The target is the XRE-family helix-turn-helix domain of a DNA-binding transcriptional regulator from Clostridiaceae.

Target sequence: MTIVAKNENLRAARLRSGMSIRMLSKTAGLSTATVSKIENKKSMPNPSTAKKICEALNSDFDNLFEITESGKGV

Its site spans helical residues R22, M23, K26, T27, A28, T32, A33 and S36, and loop residues S20, G29, L30 and S31.

The starting binder is an antibody Fv: VH: DVQLVESGGGLVQPGGSRKLSCAASGFTFSSYDMHWVRQAPEKGLEWVAYINRIGNVAYYADTVKGRFTISRDNPKNTLFLQMTSLRSEDTAMYYCAREYASEEYDTFYMDVWGAGTTVTVSS VL: DIQLTQSPASLAVSLGQRVTISCRASESLSLDGNNYLQWYQQKPGQPPKLLIYAASVLASGVPARFSGSGSGTDFSLNIHPVEEDDIAMYFCQQDDVLPYTFGGGTKLEIK

The two are predicted to dock like this:
Amino acid sequence: MTIVAKNENLRAARLRSGMSIRMLSKTAGLSTATVSKIENKKSMPNPSTAKKICEALNSDFDNLFEITESGKGV
Amino acid sequence: DVQLVESGGGLVQPGGSRKLSCAASGFTFSSYDMHWVRQAPEKGLEWVAYINRIGNVAYYADTVKGRFTISRDNPKNTLFLQMTSLRSEDTAMYYCAREYASEEYDTFYMDVWGAGTTVTVSS
Amino acid sequence: DIQLTQSPASLAVSLGQRVTISCRASESLSLDGNNYLQWYQQKPGQPPKLLIYAASVLASGVPARFSGSGSGTDFSLNIHPVEEDDIAMYFCQQDDVLPYTFGGGTKLEIK
């Protein structure tokens, strides 16, 4: 199972909070490259990274992320 | 006109506590994230703590985690550093610094520094 | 944490010479053409003063004889021509990720 960002929801939550990618990264305690790659679906977050982003945006996990099953054709 | 003035330093015994203040003037304090940076005698600069402009996000250097607390009182234009369980290695000049956020260059930098206040931890 | 290694630790040069101070980062400080590195000057008995931000942009009021360059993990501060007023410590600092970190510093003297 892997965590995947709902990238439009993540971007919208960030923009509604008035944050650039740099500001979200600073608030979440993550590098700018990490947040940029996750928002643009170039990287999958581990659970602690997803939690940090949710806390920085004050948003629930299910609003920003979803869990997908690896190795299944659905 | 933009000014940061630290106070509250002095001599303290190991294990003791001290609260530093940084008074801001000449700018809208609540619009800026803030830092504490320290410098031991004849040593380099060490970042100590950060607080966002609202005051609800803070980060600390590993060397001070659990012992120091950064806070701010925006109505009073004042930044604080509460230090506890002080050790000899905490002896330093403590600077507060204002962070500027450049959207043009996508960077943050400390553009205004106070003159510092000295904390000396010795028995 | 991102470590910054400055070299040299100290140097002495004649007035008018060129000085290059190196800062090497343990991880890349560049993303999409942006560089997350600053240079500060600290004269004896004074707080640090910002010289350069974003690796290469001069802060307001800084003389054009200061310049910064580099990307990725390798950055340089250049001073040419060196003047007596430049006797100071020089520190690099990264703003990519908290905890922000400083290089160990470079002491510049005039011989």

Binder residues are marked heavy or light and numbered sequentially along each chain; unmarked residues are the target's. Nothing here is measured: all structures and effects on binding are computed. Each design is built on and compared with the running best, initially this Fv, and its swaps are dropped unless it takes over.

Heavy D106 lies against R22, with a backbone hydrogen bond, and heavy F108 touches R22, M23 and K26. Do heavy D106S and F108R help, hurt or do neither?

Result: They are predicted to hurt badly. No reliable pose emerges. An arginine beside positively charged R22 and K26 may be repelled.

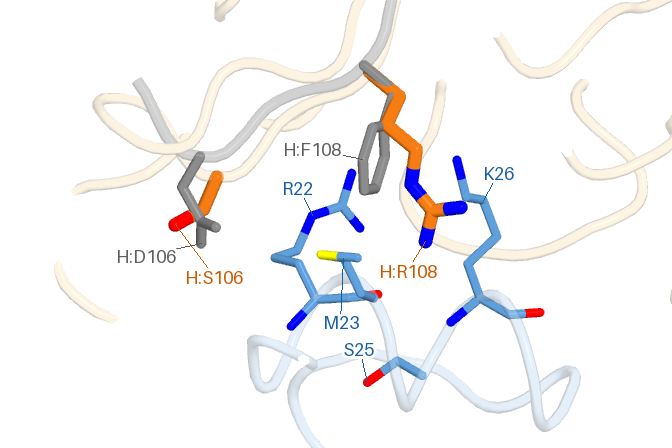
Heavy F108R and D106S overlaid on the earlier pose near R22, M23 and K26, with old side chains gray, new ones orange and target residues blue. Only one of the repeated predictions is pictured each time, with dashes for its possible hydrogen bonds; the text counts only contacts that most of the models share.

Heavy Y59 hydrogen-bonds to the T27 and G29 backbone, while heavy D106, heavy F108 and light Y36 surround R22. What is the impact of heavy Y59L, D106Q and F108M with light Y36A?

Result: Predicted binding strength decreases. The pose is uncertain, but losing three aromatic rings plausibly costs packing.

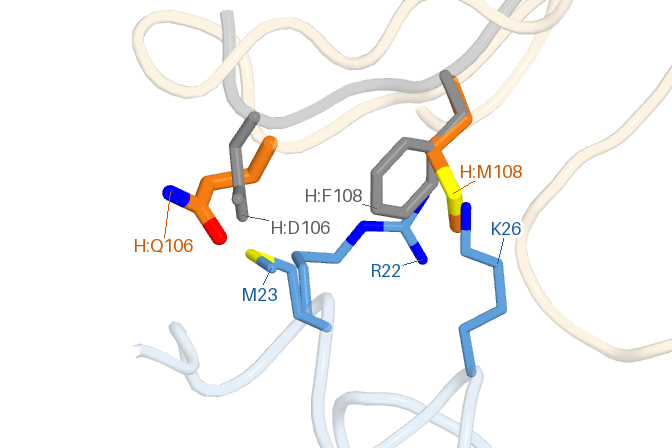
Heavy F108M and D106Q overlaid on the earlier pose by R22, M23 and K26.

Light L31 touches T32, and light D96 has a backbone hydrogen bond with R22. What's the verdict on light L31M and D96E?

Result: Neutral, with predicted binding about unchanged. The methionine also reaches A33 and S36, and the glutamate adds S31 and the T32 backbone. These extra contacts bring no evident gain.

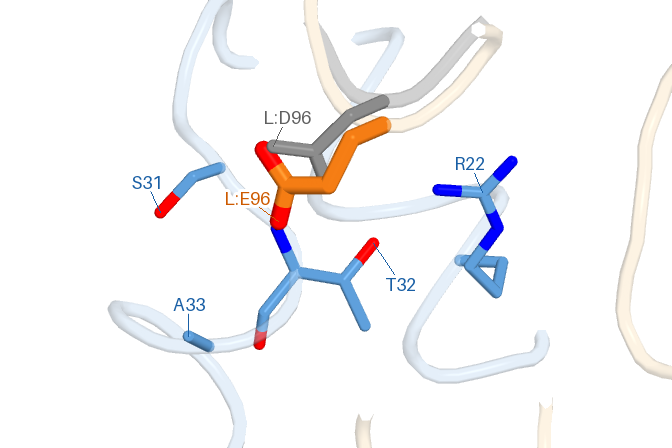
Light D96E beside R22, S31 and T32.

Light D95 forms a salt bridge and backbone hydrogen bond with R22; light Y100 grazes K26. Could light D95Y and Y100W weaken the interaction?

Result: Yes, the model expects so. It finds no dependable pose. Removing a negative partner of R22 is a likely cost.

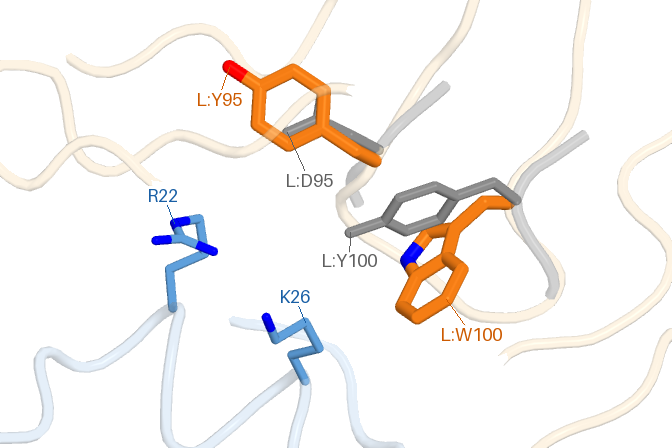
Light D95Y and Y100W with R22 and K26.

Heavy D106 and light D95 both hold R22. How do heavy D106G and light D95P rate?

Result: They hurt predicted binding. The pose is unresolved. Two acids disappear, and glycine and proline may disturb the loops that supply backbone bonds.

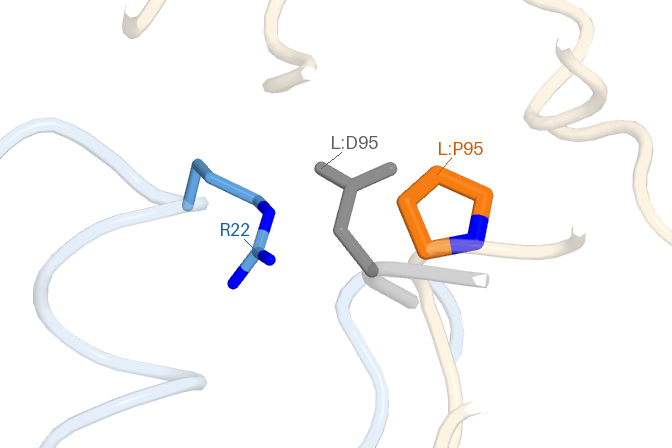
Light D95P next to R22.

Heavy A101 has no lasting target contact, and light D96 bonds to R22 through the backbone. How do heavy A101Y and light D96E affect binding?

Result: Predicted strength increases, making this the running best. The tyrosine rests on M23, the glutamate keeps the backbone bond, and light L98 now meets K26. Covering the nonpolar methionine may help, though neither swap is tested alone.

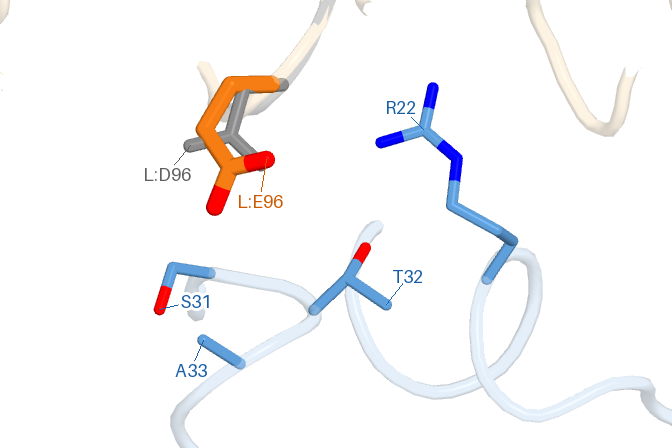
Light D96E near R22, S31 and T32.

Heavy D33 forms a salt bridge with K26. Light Y36 touches R22, light V97 brushes L30 and S31, and light L98 touches K26. What's the verdict on heavy D33S with light Y36L, V97S and L98M?

Result: Unfavourable, with weaker predicted binding. Neither serine holds the target, the methionine only skims K26, and light E96 loses its R22 bond. The leucine still meets R22 and light Y100 gains a hydrogen bond to K26, but these probably cannot replace the salt bridge.

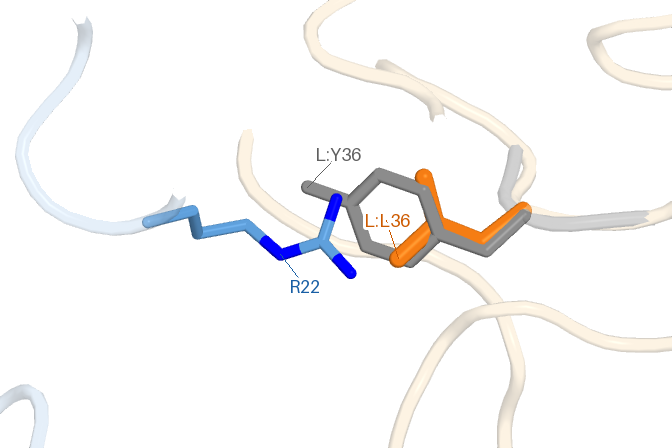
Light Y36L by R22, with the old binder overlaid on the new pose.

Heavy Y59 bonds to the T27 and G29 backbone, heavy D106 and light Y36 contact R22, and light Y100 grazes K26. Could heavy Y59D and D106E with light Y36W and Y100W weaken binding?

Result: Yes, weakening is predicted. Light W36 covers R22 and T32, and light W100 covers K26. However, heavy E106 keeps only its backbone bond, light L31 leaves T32, and heavy D59 loses contact, probably being too short to reach.

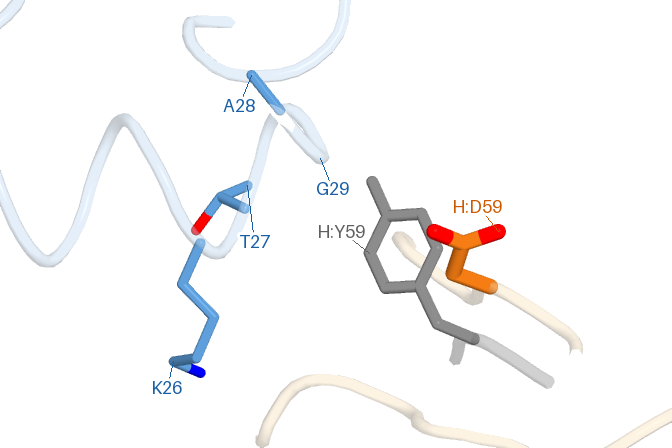
Heavy Y59D beside T27, A28 and G29.

Heavy D33 pairs with K26, and heavy Y59 lies on G29. Do heavy D33Y and Y59R help, hurt or do neither?

Result: They hurt severely in the prediction. No trustworthy pose is found. Exchanging an acid for a ring while adding positive charge likely suits this basic site poorly.

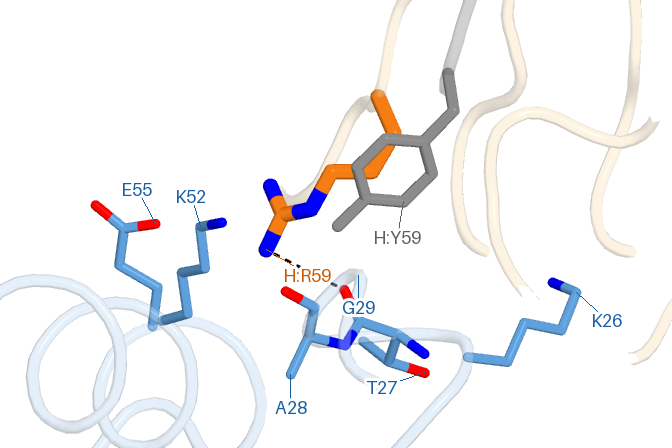
Heavy Y59R with K26, T27, G29, K52 and E55.

Heavy D33 pairs with K26, heavy Y101 covers M23, heavy F108 spans R22, M23 and K26, and light L31 touches T32. What is the impact of heavy D33N, Y101P and F108W with light L31E?

Result: Computed binding strength decreases. The tryptophan keeps all three neighbours, but the asparagine and proline hardly touch theirs, and the glutamate loses T32. The pose shifts, trading heavy Y59's bond to T27 for new contacts at S20, T27 and A28. The missing salt bridge again seems costly.

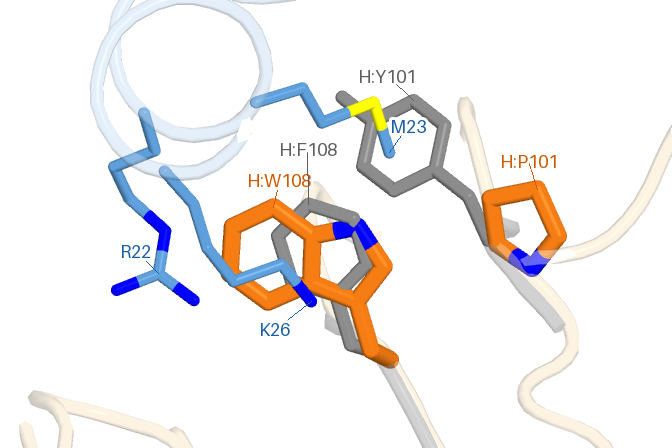
Heavy F108W and Y101P by R22, M23 and K26, with the old binder overlaid on the new pose.

Light Y36 rests on R22 and light L98 on K26. What's the verdict on light Y36F and L98F?

Result: Favourable: predicted binding improves, and this becomes the running best. Both rings keep those partners, while heavy Y59 and light E96 gain bonds to the A28 and T32 backbone respectively. Phenylalanine may fit well along the nonpolar stems of arginine and lysine.

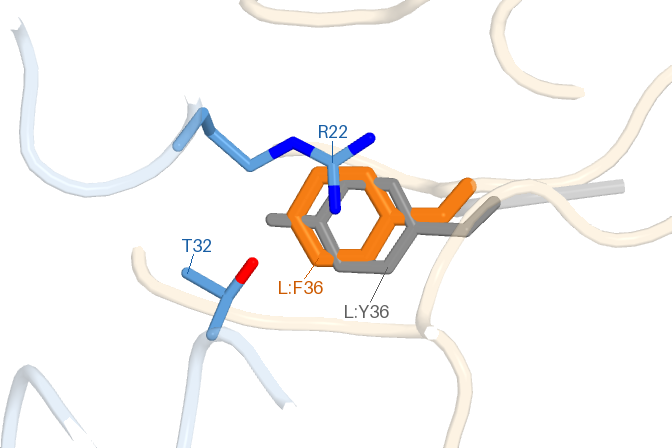
Light Y36F near R22 and T32.

Heavy Y59 now bonds to the backbone of T27, A28 and G29, and light F36 touches R22. Could heavy Y59V and light F36H weaken the interaction?

Result: Yes, a large weakening is predicted. The binder sits differently, with the histidine still on R22 but the valine out of contact. Valine's side chain cannot donate hydrogen bonds, which may contribute.

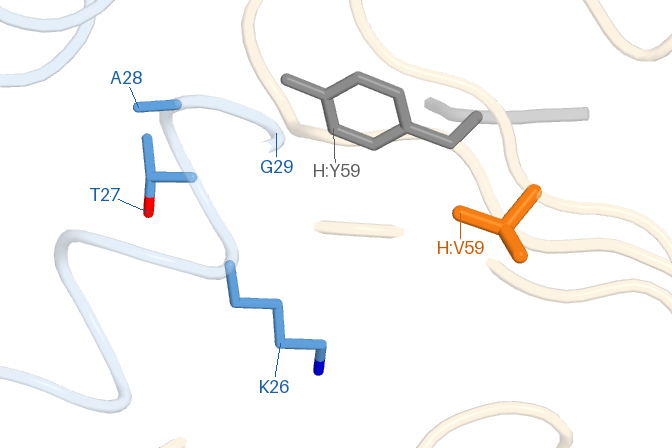
Heavy Y59V beside T27, A28 and G29.

Heavy Y101 touches M23 and bonds to S20. Light E96 forms a salt bridge with R22 and contacts S31 and the T32 backbone. How do heavy Y101D and light E96D rate?

Result: Neutral in the prediction. Heavy D101 scarcely reaches M23, but light D96 adds hydrogen bonds with R22 and T32, and light F36 gains T32. Losses and gains may cancel.

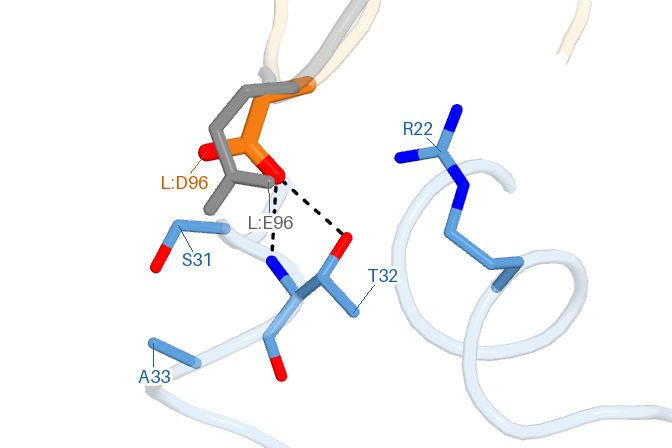
Light E96D with R22, S31 and T32.

Heavy Y59 bonds along the T27 to G29 backbone, and light Y100 grazes K26. What do heavy Y59R and light Y100F do to binding?

Result: Predicted strength is essentially unaffected. The arginine, a long hydrogen-bond donor, keeps the T27 bond, and the phenylalanine settles against K26. This hints that heavy D33Y was the greater problem when paired with Y59R, though the backgrounds differ.

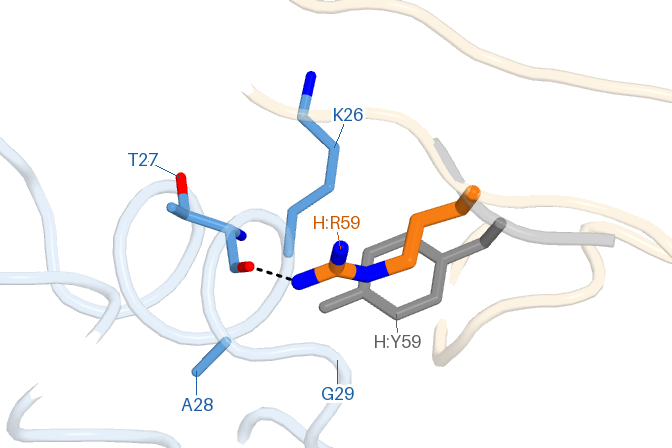
Heavy Y59R near T27, A28 and G29.

Heavy E99 forms a salt bridge with K26; light E96 contacts R22, S31 and T32. What's the verdict on heavy E99D and light E96D?

Result: Favourable, with stronger predicted binding and a new running best. Heavy D99 keeps the salt bridge. Light D96 gives up R22 and S31 here but bonds twice to T32, which light F36 also reaches. Shorter acids may hold their partners with less flexing.

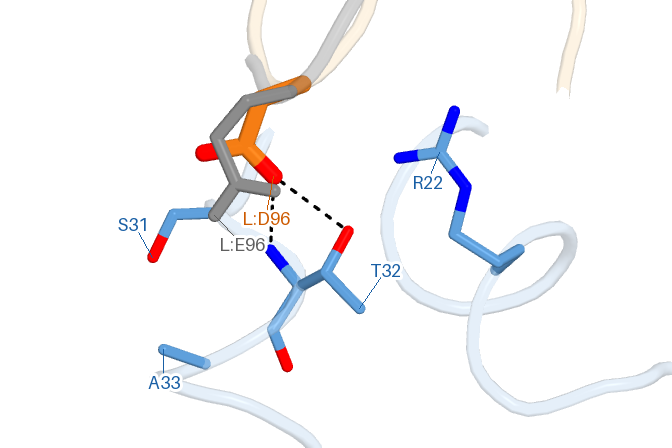
Light E96D beside R22, S31 and T32.

Heavy V57 brushes T27, heavy D106 holds R22, heavy M110 has no stable target contact, and light Y100 grazes K26. Could heavy V57I, D106Q and M110F with light Y100W weaken binding?

Result: Unlikely; the model expects strengthening, and this takes over as the running best. The tryptophan lies against K26, and heavy Y101 gains R22. The three heavy swaps leave their own contacts unchanged, so heavy 106 apparently needs no charge. Fuller packing may help, though light Y100W also appears in two weaker designs.

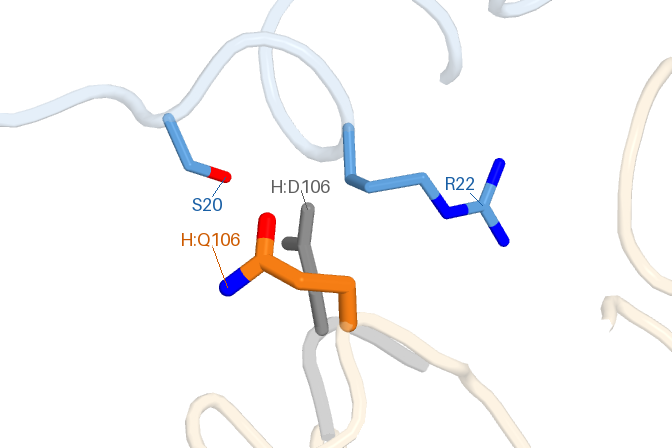
Heavy D106Q with S20 and R22.

Heavy D99 pairs with K26, and light F36 touches R22 and T32. Do heavy D99E and light F36Y help, hurt or do neither?

Result: They are predicted to hurt greatly. Both keep their partners, and the glutamate even adds packing on K26, so the contacts do not explain the drop.

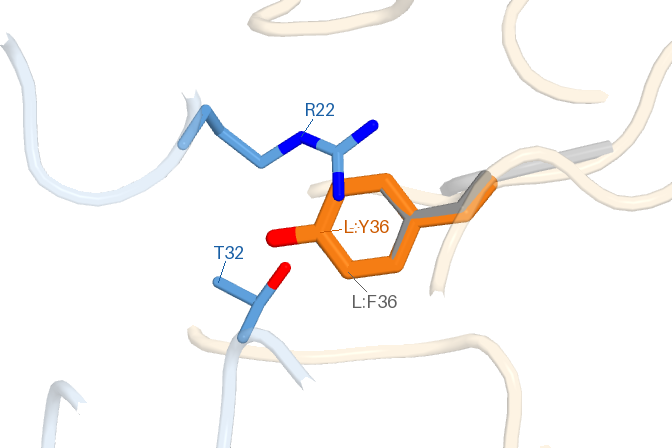
Light F36Y by R22 and T32.

Light D96 now has a salt bridge with R22, touches S31 and bonds twice to T32; light V97 rests on L30 and S31. What is the impact of light D96H and V97M?

Result: Predicted binding strength falls sharply. The histidine has only a backbone bond with R22, and the methionine loses contact. Heavy Y101 gains packing on S20, but heavy Q106 loses it on R22 and light F36 on T32. Bulkier, uncharged replacements likely disrupt this closely fitted loop.

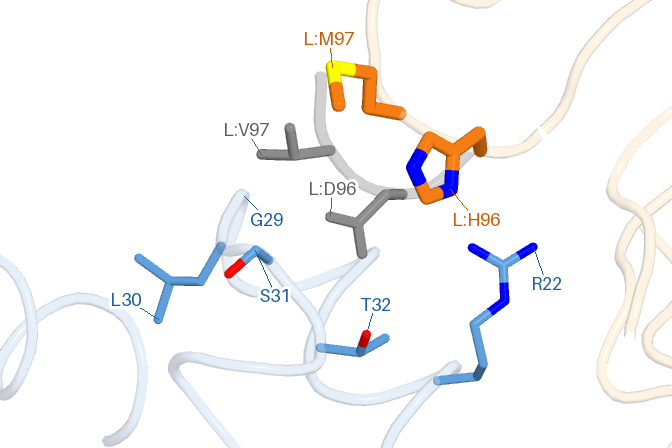
Light D96H and V97M with R22, L30, S31 and T32.

The overall best carries heavy V57I, E99D, A101Y, D106Q and M110F with light Y36F, L98F and Y100W; light 96 is back to aspartate. Its modelled interface is confident, and it is predicted to bind far better than the start.

Final sequence: VH: DVQLVESGGGLVQPGGSRKLSCAASGFTFSSYDMHWVRQAPEKGLEWVAYINRIGNIAYYADTVKGRFTISRDNPKNTLFLQMTSLRSEDTAMYYCARDYYSEEYQTFYFDVWGAGTTVTVSS VL: DIQLTQSPASLAVSLGQRVTISCRASESLSLDGNNFLQWYQQKPGQPPKLLIYAASVLASGVPARFSGSGSGTDFSLNIHPVEEDDIAMYFCQQDDVFPWTFGGGTKLEIK

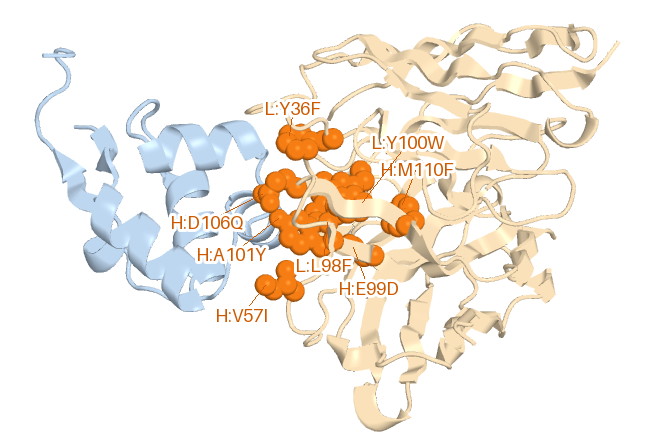
The whole final complex, target pale blue and binder pale orange, with side chains that differ from the start as orange spheres.

The predictions favour meeting the target's two positive residues with short acids: aspartates at heavy 33 and 99 for K26, and at light 95 and 96 for R22. They favour aromatic rings around these pairs, at heavy 50, 101 and 108 and light 98 and 100, with phenylalanine at light 36. Heavy 59 suits a long donor, such as tyrosine, that reaches the T27 to G29 backbone. Light V97 and L31 supply nonpolar contact along L30 to T32, while heavy 106 accepts glutamine.

Since swaps always come in groups, single-position advice is inference. The predictions argue against removing the acids at heavy 33 or light 95 and 96, putting arginine at heavy 108, shortening heavy 59, or restoring heavy E99 and light Y36 together.